# Fitting an antibody to a phenylalanine–tRNA ligase subunit

How can an antibody cover exposed hydrocarbon while satisfying the charged and polar groups around it? That is the problem posed by this site on the beta subunit of phenylalanine–tRNA ligase from Burkholderiales. Every structure and binding effect here is computed, not measured.

Target: MDFFDVKGDVQALCAGAGELDWSPSSHPALHPGRSAEAHLNGHVLGVVGELHPLWVQRYNLQQAPVVFELDAAMLQVQAMPAFQPINRMPMVQRDLAFQVSVAIRYADMEAAMRSALKNEPLCGIIRSAQIFDIFQPQGEAELKSIAFRLRLQDVQTLTDARVDAACNALIDVVTRATGAQLRH

Starting antibody Fv: VH: EVQLVESGGGLVQPGGSLRLSCAASGFDLDDYIIHWVRQAPGKGLEWVAYIITYEGDTSYADSVKGRFTISADTSKNTAYLQMNSLRAEDTAVYYCARSEPPERFSLSAILKLPIAYWGQGTLVTVSS VL: DIQMTQSPSSLSASVGDRVTITCRASQSVLSGLAWYQQKPGKAPKLLIYSASSLQSGVPSRFSGSRSGTDFTLTISSLQPEDFATYYCQQNYGGVQTFGQGTKVEIK

The predicted pose of the binder on its target:
Amino acid sequence: MDFFDVKGDVQALCAGAGELDWSPSSHPALHPGRSAEAHLNGHVLGVVGELHPLWVQRYNLQQAPVVFELDAAMLQVQAMPAFQPINRMPMVQRDLAFQVSVAIRYADMEAAMRSALKNEPLCGIIRSAQIFDIFQPQGEAELKSIAFRLRLQDVQTLTDARVDAACNALIDVVTRATGAQLRH
Amino acid sequence: EVQLVESGGGLVQPGGSLRLSCAASGFDLDDYIIHWVRQAPGKGLEWVAYIITYEGDTSYADSVKGRFTISADTSKNTAYLQMNSLRAEDTAVYYCARSEPPERFSLSAILKLPIAYWGQGTLVTVSS
Amino acid sequence: DIQMTQSPSSLSASVGDRVTITCRASQSVLSGLAWYQQKPGKAPKLLIYSASSLQSGVPSRFSGSRSGTDFTLTISSLQPEDFATYYCQQNYGGVQTFGQGTKVEIK
């Protein structure tokens, strides 16, 4: 999968959402000749490009992956609003990154997360789990990385042990359902 | 220990030229993005330029484009800012700074690299 | 260029106060926003990166958030060492831009 393939995938993803346009991108993380900025209905949607050779070398990658970041709100991703009474206890945030087969769809990952939140008692303090980062390296034809941001809150002060237990239970469900491995 | 030491500041007449140096230690310049950021007396921060020394890719603020050139000599582990056609509004403390890449590759982090290491600054005064 | 507009330009506060500083981008910068603290005569210090991620060694009373093109730096309980000037910076684009700064002064 190359830069133009990913650009085409973004085009297809936005087909029902409006008019998609591209402009040159000048970004220090991206190859200056193989990167572009996406605009949806005249507003910045995000960026797509080959990773700059500096970072390919720094992270010892076999070849330059094609990377992208898109504003999820503009993609019309249905975030299920969970209406809850106002809870004044502090939120705790945790980010989890999974490496998973490209055959596993993002919807499969979300379904596994939703199942854990619904069915696992230890996950009851997890208020949301949202994708915030997606990495699809060109050099890893069979694997992709998906990062989720967890927000946790309880009616009482959360301890690190309770937060860790909730995260580990979620990881176990996702791993069993999708074969995903936690990436460190 | 990561250090960035600027030098070459001083008094210069409008229309003149000056070359700033940024000596790096504790890391190799060709592994990082190096920035110049300036601050006029009593004013806010203004980004000036960056260089990706590995490939020599550069970017400049519109206010300095065509007049300033960022460069690096990796054999001396030193970055430079060549400032030509200086104007009074170029009077500032000039900081050399380095972006902080993530320890592990992360799309969200690599696309949004913060500037985490700063030198002490060197003063450039452009005055008749 | 992407313009970053900070508000307020200055504020006065007492120790223990909750302080909120906002920064608005002229276009979407996704989460490509950092917050810096600068004390007189010193280089800036990174506080927050990627809109909401706390830099190592920064006290947890600092937090950042994003709503669309609006970004917020919050100091939950102001300490004497927090009287300083704060800057936001977008680093989404190849051209980087700072906000004009917000000075936090003792009341």

HC and LC mark the binder's heavy and light chains, each numbered sequentially; unmarked residues belong to the target. Each mutant is built on and compared with the reference, the best design so far.

## 1. HC Arg104Glu + HC Leu107Tyr + LC Tyr92Phe

Problem: HC Arg104 grazes Tyr59, HC Leu107 contacts Val67 and Ile134, and LC Tyr92 touches Val44 and hydrogen-bonds to His27 and Glu37. Which way does binding move?

Solution: Upward, by prediction, so this mutant becomes the reference. HC Tyr107 spans Pro65–Val67, Ile134 and Phe135, pairing backbones with Ile134. HC Glu104 meets Phe135, and LC Phe92 trades its hydrogen bonds for Val47. Broader nonpolar coverage probably helps, though credit is shared.

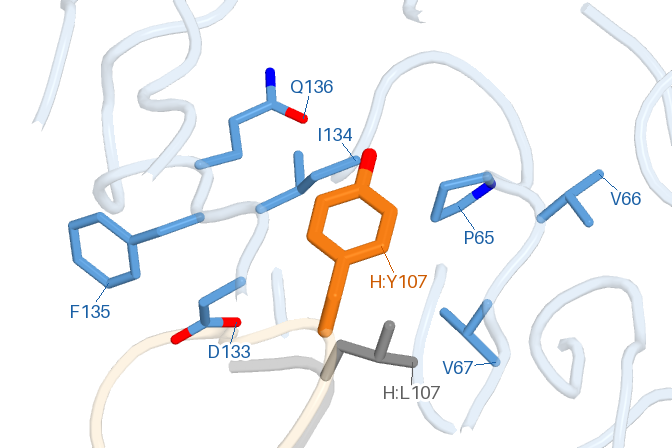
HC Leu107Tyr near Val67, Ile134 and Phe135, with the old side chain gray, the new one orange and target residues blue. In every panel, a dashed line is a polar contact in that particular model; only those that persist from model to model count as bonds in the text.

## 2. HC Asp30Lys + HC Asp31Tyr + LC Leu30Tyr

Problem: Both HC aspartates skim Leu54, while LC Leu30 rests on Gly46, Glu69 and Asp71. Is the binder improved?

Solution: It appears not; predicted binding worsens sharply. HC Tyr31 hydrogen-bonds to Gln57, but LC Tyr30 leaves Gly46 for Leu70 and LC Phe92 loses Glu37. The ring may fit poorly in leucine's place.

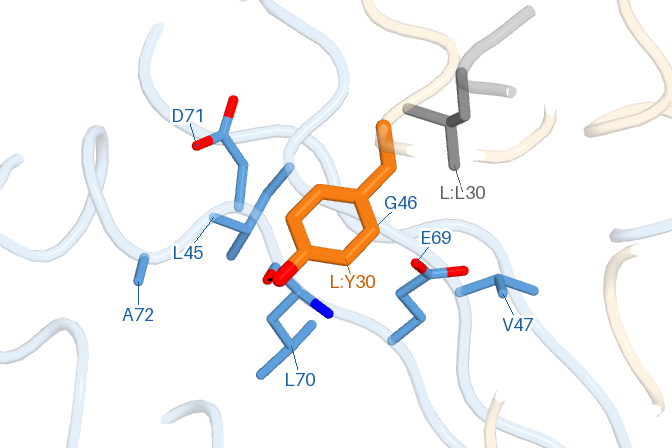
LC Leu30Tyr beside Gly46, Glu69, Leu70 and Asp71.

## 3. HC Asp31Pro + HC Tyr54Phe + HC Phe105Tyr

Problem: HC Asp31 brushes the Pro53–Tyr59 helix, where HC Tyr54 hydrogen-bonds to Gln57. HC Phe105 sits among Leu51, Tyr59, Leu61 and Pro65. Do these changes help, hurt or neither?

Solution: They hurt predicted binding badly, and no reliable complex emerges. Removing a bonding hydroxyl, adding one in greasy surroundings or constraining the backbone with proline could each be responsible.

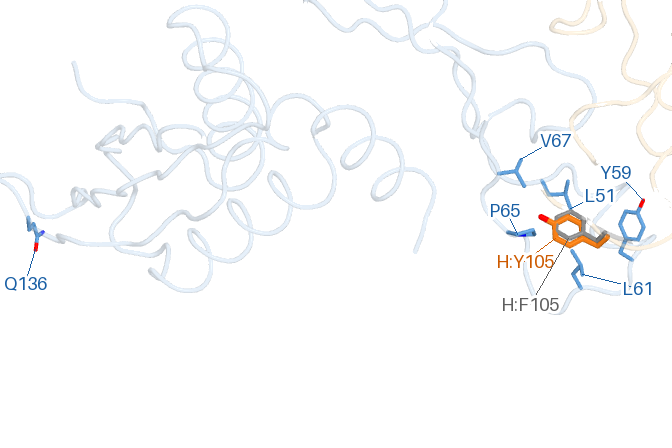
HC Phe105Tyr among Leu51, Tyr59, Leu61 and Pro65.

## 4. HC Ile110Val + LC Ser28Ala

Problem: HC Ile110 contacts Leu51, Trp55 and Tyr59; LC Ser28 touches Val44. Is binding better afterward?

Solution: No, it is predicted to be worse. LC Ala28 keeps Val44, but HC Val110, one carbon shorter, loses Tyr59 and may underfill this hydrophobic patch.

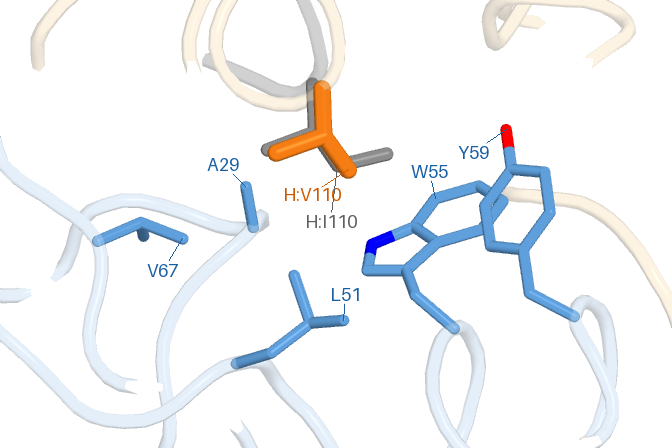
HC Ile110Val near Leu51, Trp55 and Tyr59.

## 5. HC Asp31Glu + HC Asp57Thr + LC Ser28Asn

Problem: HC Asp31 skims the helix, HC Asp57 hydrogen-bonds to His52, and LC Ser28 touches Val44. How does binding change?

Solution: The changes boost predicted binding and enter the reference. HC Glu31 stays peripheral and HC Thr57 gives up the His52 bond. LC Asn28 hydrogen-bonds to Asp71 and the Val44 backbone, so its longer polar side chain plausibly contributes.

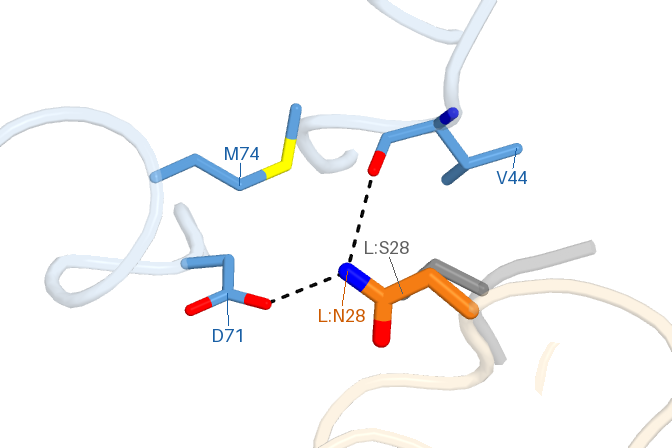
LC Ser28Asn beside Val44 and Asp71.

## 6. HC Ser99Ile + HC Glu103Tyr

Problem: HC Ser99 has no steady contact, and HC Glu103 only grazes Tyr59. Good idea or bad?

Solution: Good idea; computed affinity rises, and both changes are kept. HC Ile99 reaches Trp55, perhaps sheltering its ring from water. HC Tyr103 still only grazes Tyr59, leaving its role unclear.

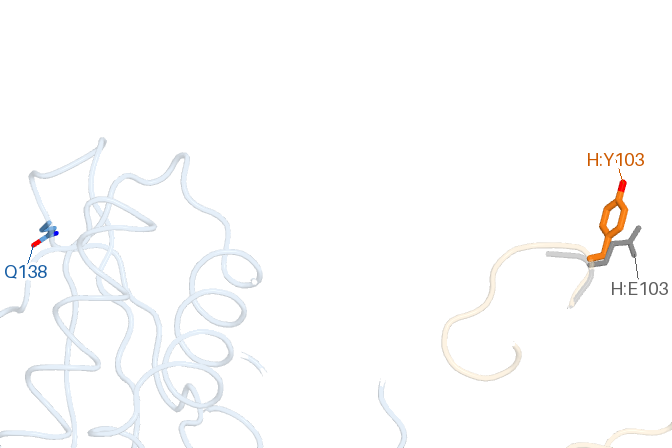
HC Glu103Tyr with Gln138.

## 7. HC Asp30Ser + HC Glu55Gly + HC Lys112Arg

Problem: HC Asp30 skims Leu54, HC Glu55 hydrogen-bonds to His52, and HC Lys112 forms a salt bridge with Glu69. In which direction does binding go?

Solution: Neither; the prediction is about level, and the reference stays. HC Arg112 preserves the bridge. HC Gly55 releases His52, but HC Thr57 now bonds to it, possibly compensating.

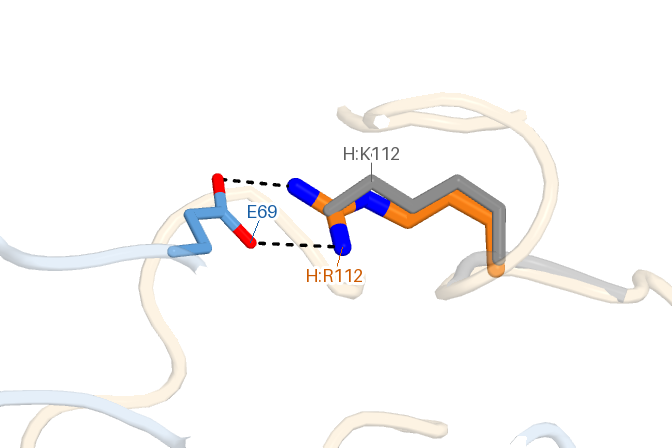
HC Lys112Arg at Glu69, with the old binder overlaid on the new pose.

## 8. HC Tyr50Trp + HC Lys112Arg + LC Gly93Ser

Problem: HC Tyr50 touches Pro28 and hydrogen-bonds to the Ser26 backbone. HC Lys112 pairs with Glu69; LC Gly93 brushes His27 and Pro28. Is this an improvement?

Solution: It appears so: predicted binding strengthens, making this the reference. HC Trp50 loses the hydrogen bond but keeps Pro28, which may favor a broader ring. HC Arg112 retains the bridge, and LC Ser93 makes no steady contact. No single change can claim the gain.

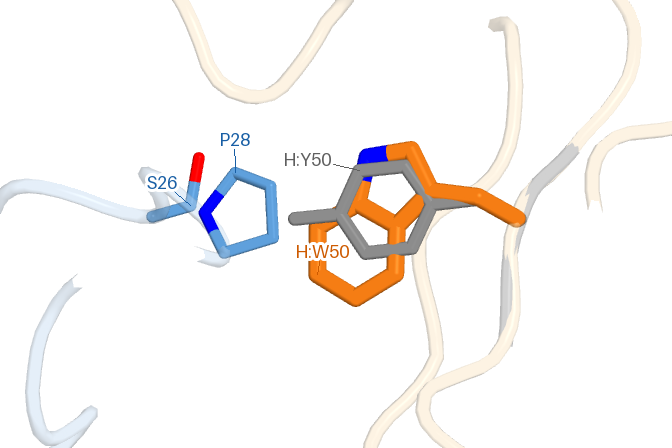
HC Tyr50Trp beside Ser26 and Pro28.

## 9. HC Asp30Gly + HC Ile99Arg + LC Ser31Arg

Problem: In the reference, these residues lightly touch Leu54, Trp55 and Glu69, respectively. Helpful, harmful or neutral?

Solution: Harmful to predicted binding. Neither arginine gains a salt bridge, while HC Tyr107 loses Ile134 and HC Ser108 loses Asp133. An unpaired charge at HC position 99 may unsettle the CDR-H3 loop.

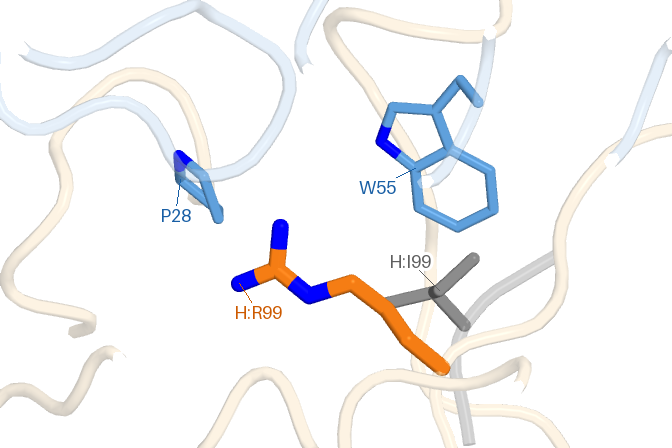
HC Ile99Arg near Pro28 and Trp55.

## 10. HC Thr57Leu + LC Leu30Lys + LC Gly94Tyr

Problem: HC Thr57 grazes Pro32, LC Leu30 covers Gly46 and Glu69–Asp71, and LC Gly94 lies by Ser26–Pro28. Is binding better, or not?

Solution: Not; the prediction is far worse, with no trustworthy pose. Despite the nearby acids, lysine may replace leucine's packing poorly, or tyrosine may crowd glycine's space.

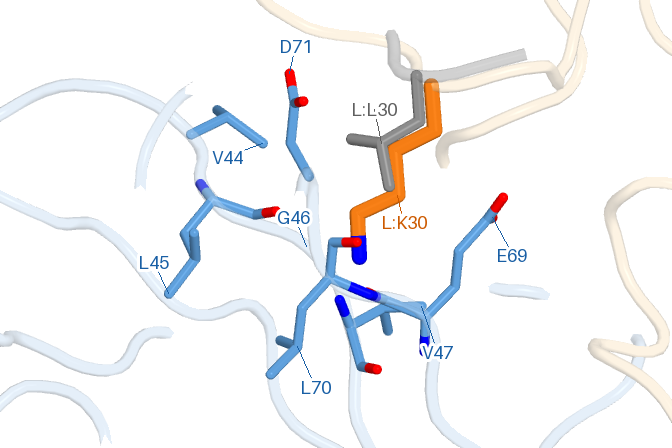
LC Leu30Lys near Gly46, Glu69 and Asp71, overlaid on the reference pose.

## 11. HC Tyr107Ala + HC Ile110Met + HC Leu111Tyr

Problem: HC Tyr107 covers Pro65, Val67 and Ile134. HC Ile110 contacts Leu51, Trp55, Tyr59 and Val67; HC Leu111 contacts His27, Leu30 and Val67. What happens to binding?

Solution: The changes erode predicted binding. HC Ala107 loses Pro65 and Ile134, HC Met110 loses Val67, and HC Tyr111 exchanges its partners for Val47. Looser hydrophobic packing is the likely cost.

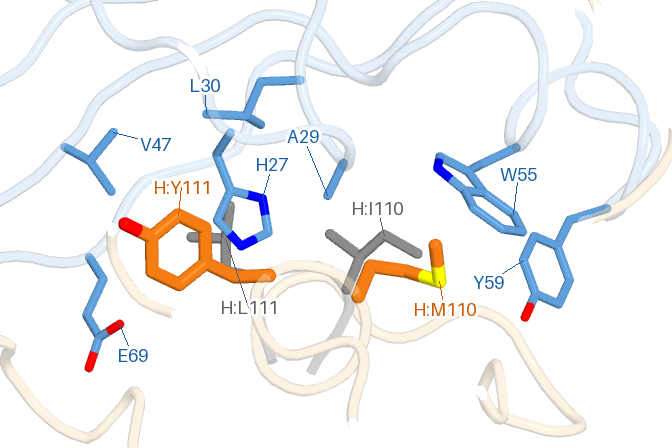
HC Ile110Met + HC Leu111Tyr near His27, Leu30, Val47 and Trp55.

## 12. HC Asp30Tyr + HC Tyr54Asn + HC Ile99Gly

Problem: HC Asp30 skims Leu54, HC Tyr54 lies along Pro53, Leu54 and Gln57, and HC Ile99 brushes Trp55. Good idea or bad?

Solution: Bad idea; modelled binding drops. HC Asn54 keeps only Leu54, HC Gly99 has no steady partner, and HC Tyr30 remains marginal. Asparagine seems too short to cover the helix and reach Gln57.

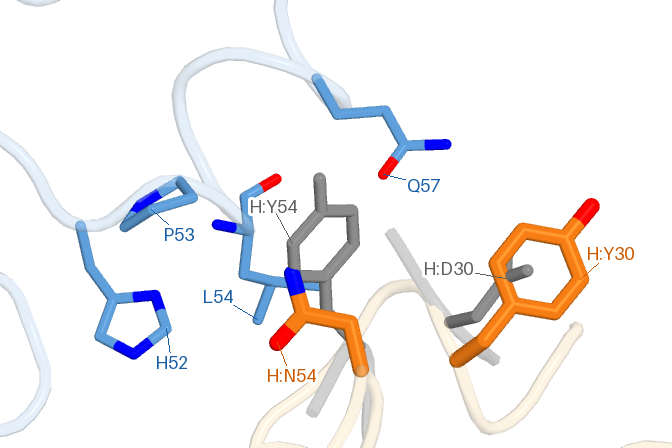
HC Tyr54Asn + HC Asp30Tyr beside Pro53, Leu54 and Gln57.

## 13. HC Tyr54His + HC Tyr107Asp

Problem: HC Tyr54 hydrogen-bonds to Gln57, and HC Tyr107 covers Pro65, Val67 and Ile134. Which way does binding shift?

Solution: Steeply downward in the prediction, with no dependable pose. Histidine lacks tyrosine's reach, and aspartate would probably pay heavily to shed water against a nonpolar surface.

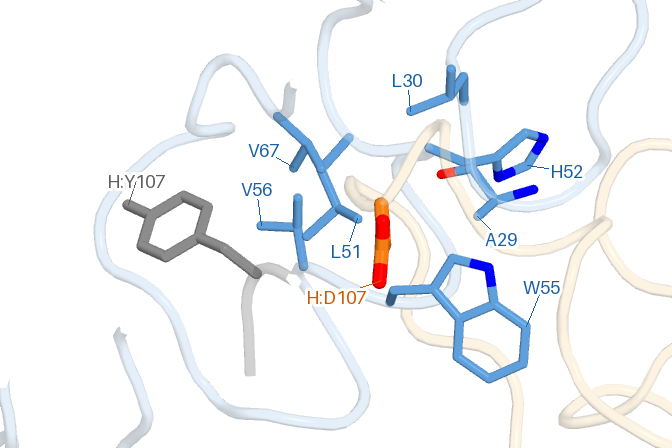
HC Tyr107Asp with Leu51, Trp55 and Val67, overlaid on the reference pose.

## 14. HC Glu31Asp + HC Tyr107Arg + HC Ile110Gly

Problem: HC Glu31 skims the helix, while HC Tyr107 and HC Ile110 meet neighboring hydrophobic surfaces that share Val67. Does the binder improve?

Solution: It appears not; predicted binding falls greatly. The pose shifts and HC Asp31 meets Arg58, but neither HC Arg107 nor HC Gly110 holds a steady contact. The loop has probably lost its nonpolar anchors.

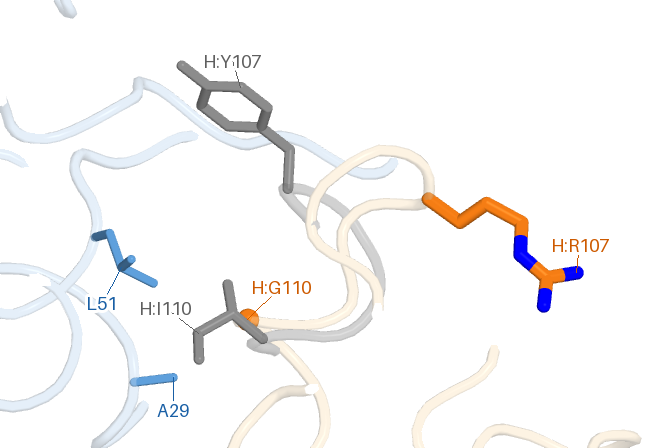
HC Tyr107Arg + HC Ile110Gly with Ala29 and Leu51, the old binder overlaid on the new pose.

## 15. HC Ile99Leu + HC Pro101Glu + HC Ile110Val

Problem: All three old residues touch Trp55, HC Ile99 only lightly, and HC Pro101 also meets Arg58. Does this help, hurt or do nothing?

Solution: It hurts predicted binding severely, leaving no credible pose. Valine featured in a milder loss in mutant 4, so losing proline's rigidity or reshaping HC position 99 may add to the damage.

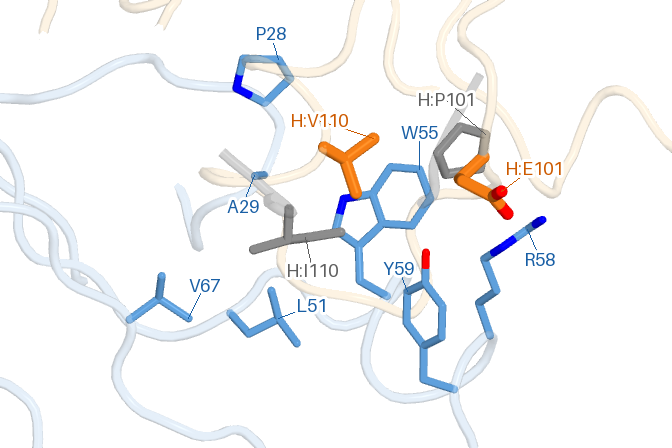
HC Ile110Val + HC Pro101Glu near Trp55, Arg58 and Tyr59, overlaid on the reference pose.

## 16. HC Ile33Asn + HC Ser108Ile

Problem: HC Ile33 contacts Pro28 and Trp55; HC Ser108 hydrogen-bonds to Asp133. Is binding better with these changes?

Solution: Not better; it is predicted to be about unchanged, so the reference stands. HC Asn33 makes only glancing contacts, HC Ile108 leans on Glu69, and HC Tyr107 loses Ile134. HC Ile99 presses closer to Trp55, but the contacts do not fully explain this tolerance.

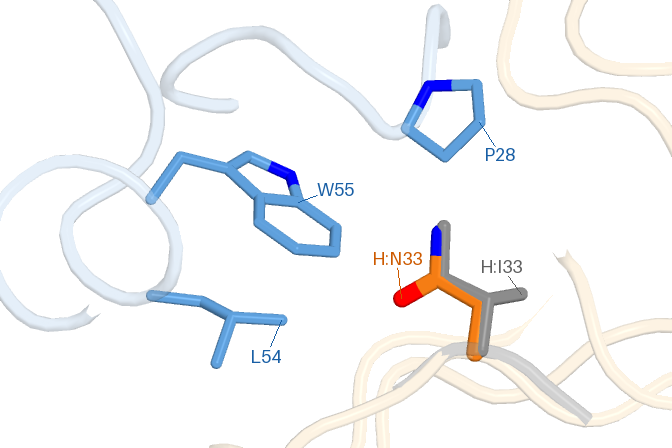
HC Ile33Asn near Pro28, Leu54 and Trp55, with the old binder overlaid on the new pose.

## What the target wants

Mutant 8 is the best design, carrying the changes from mutants 1, 5, 6 and 8. It is predicted to bind far better than the start, with a confidently modelled interface.

Final Fv: VH: EVQLVESGGGLVQPGGSLRLSCAASGFDLDEYIIHWVRQAPGKGLEWVAWIITYEGTTSYADSVKGRFTISADTSKNTAYLQMNSLRAEDTAVYYCARIEPPYEFSYSAILRLPIAYWGQGTLVTVSS VL: DIQMTQSPSSLSASVGDRVTITCRASQNVLSGLAWYQQKPGKAPKLLIYSASSLQSGVPSRFSGSRSGTDFTLTISSLQPEDFATYYCQQNFSGVQTFGQGTKVEIK

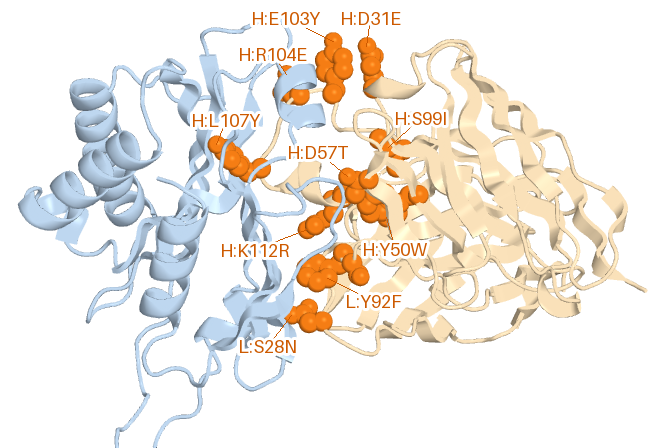
The final complex, with the target pale blue, the binder pale orange and side chains that differ from the start as orange spheres.

The predictions favor a hydrophobic CDR-H3: aromatic rings at HC 105 and 107 over Leu51, Pro65, Val67 and Ile134, isoleucine at HC 110 against Trp55 and Tyr59, and leucine at HC 111 by His27 and Leu30. HC Ile99, HC Pro101, HC Trp50, LC Leu30 and LC Phe92 extend that packing.

Around it, they favor well-placed polar partners: HC Tyr54 for Gln57, a positive charge at HC 112 for Glu69, and LC Asn28 for Asp71 and the Val44 backbone. HC 33, 55 and 108 appear more forgiving.

They disfavor small or charged residues at HC 99 and 107, a shorter side chain at HC 110, and replacing HC Tyr54 or LC Leu30. Because changes always come in groups, each preference remains an inference.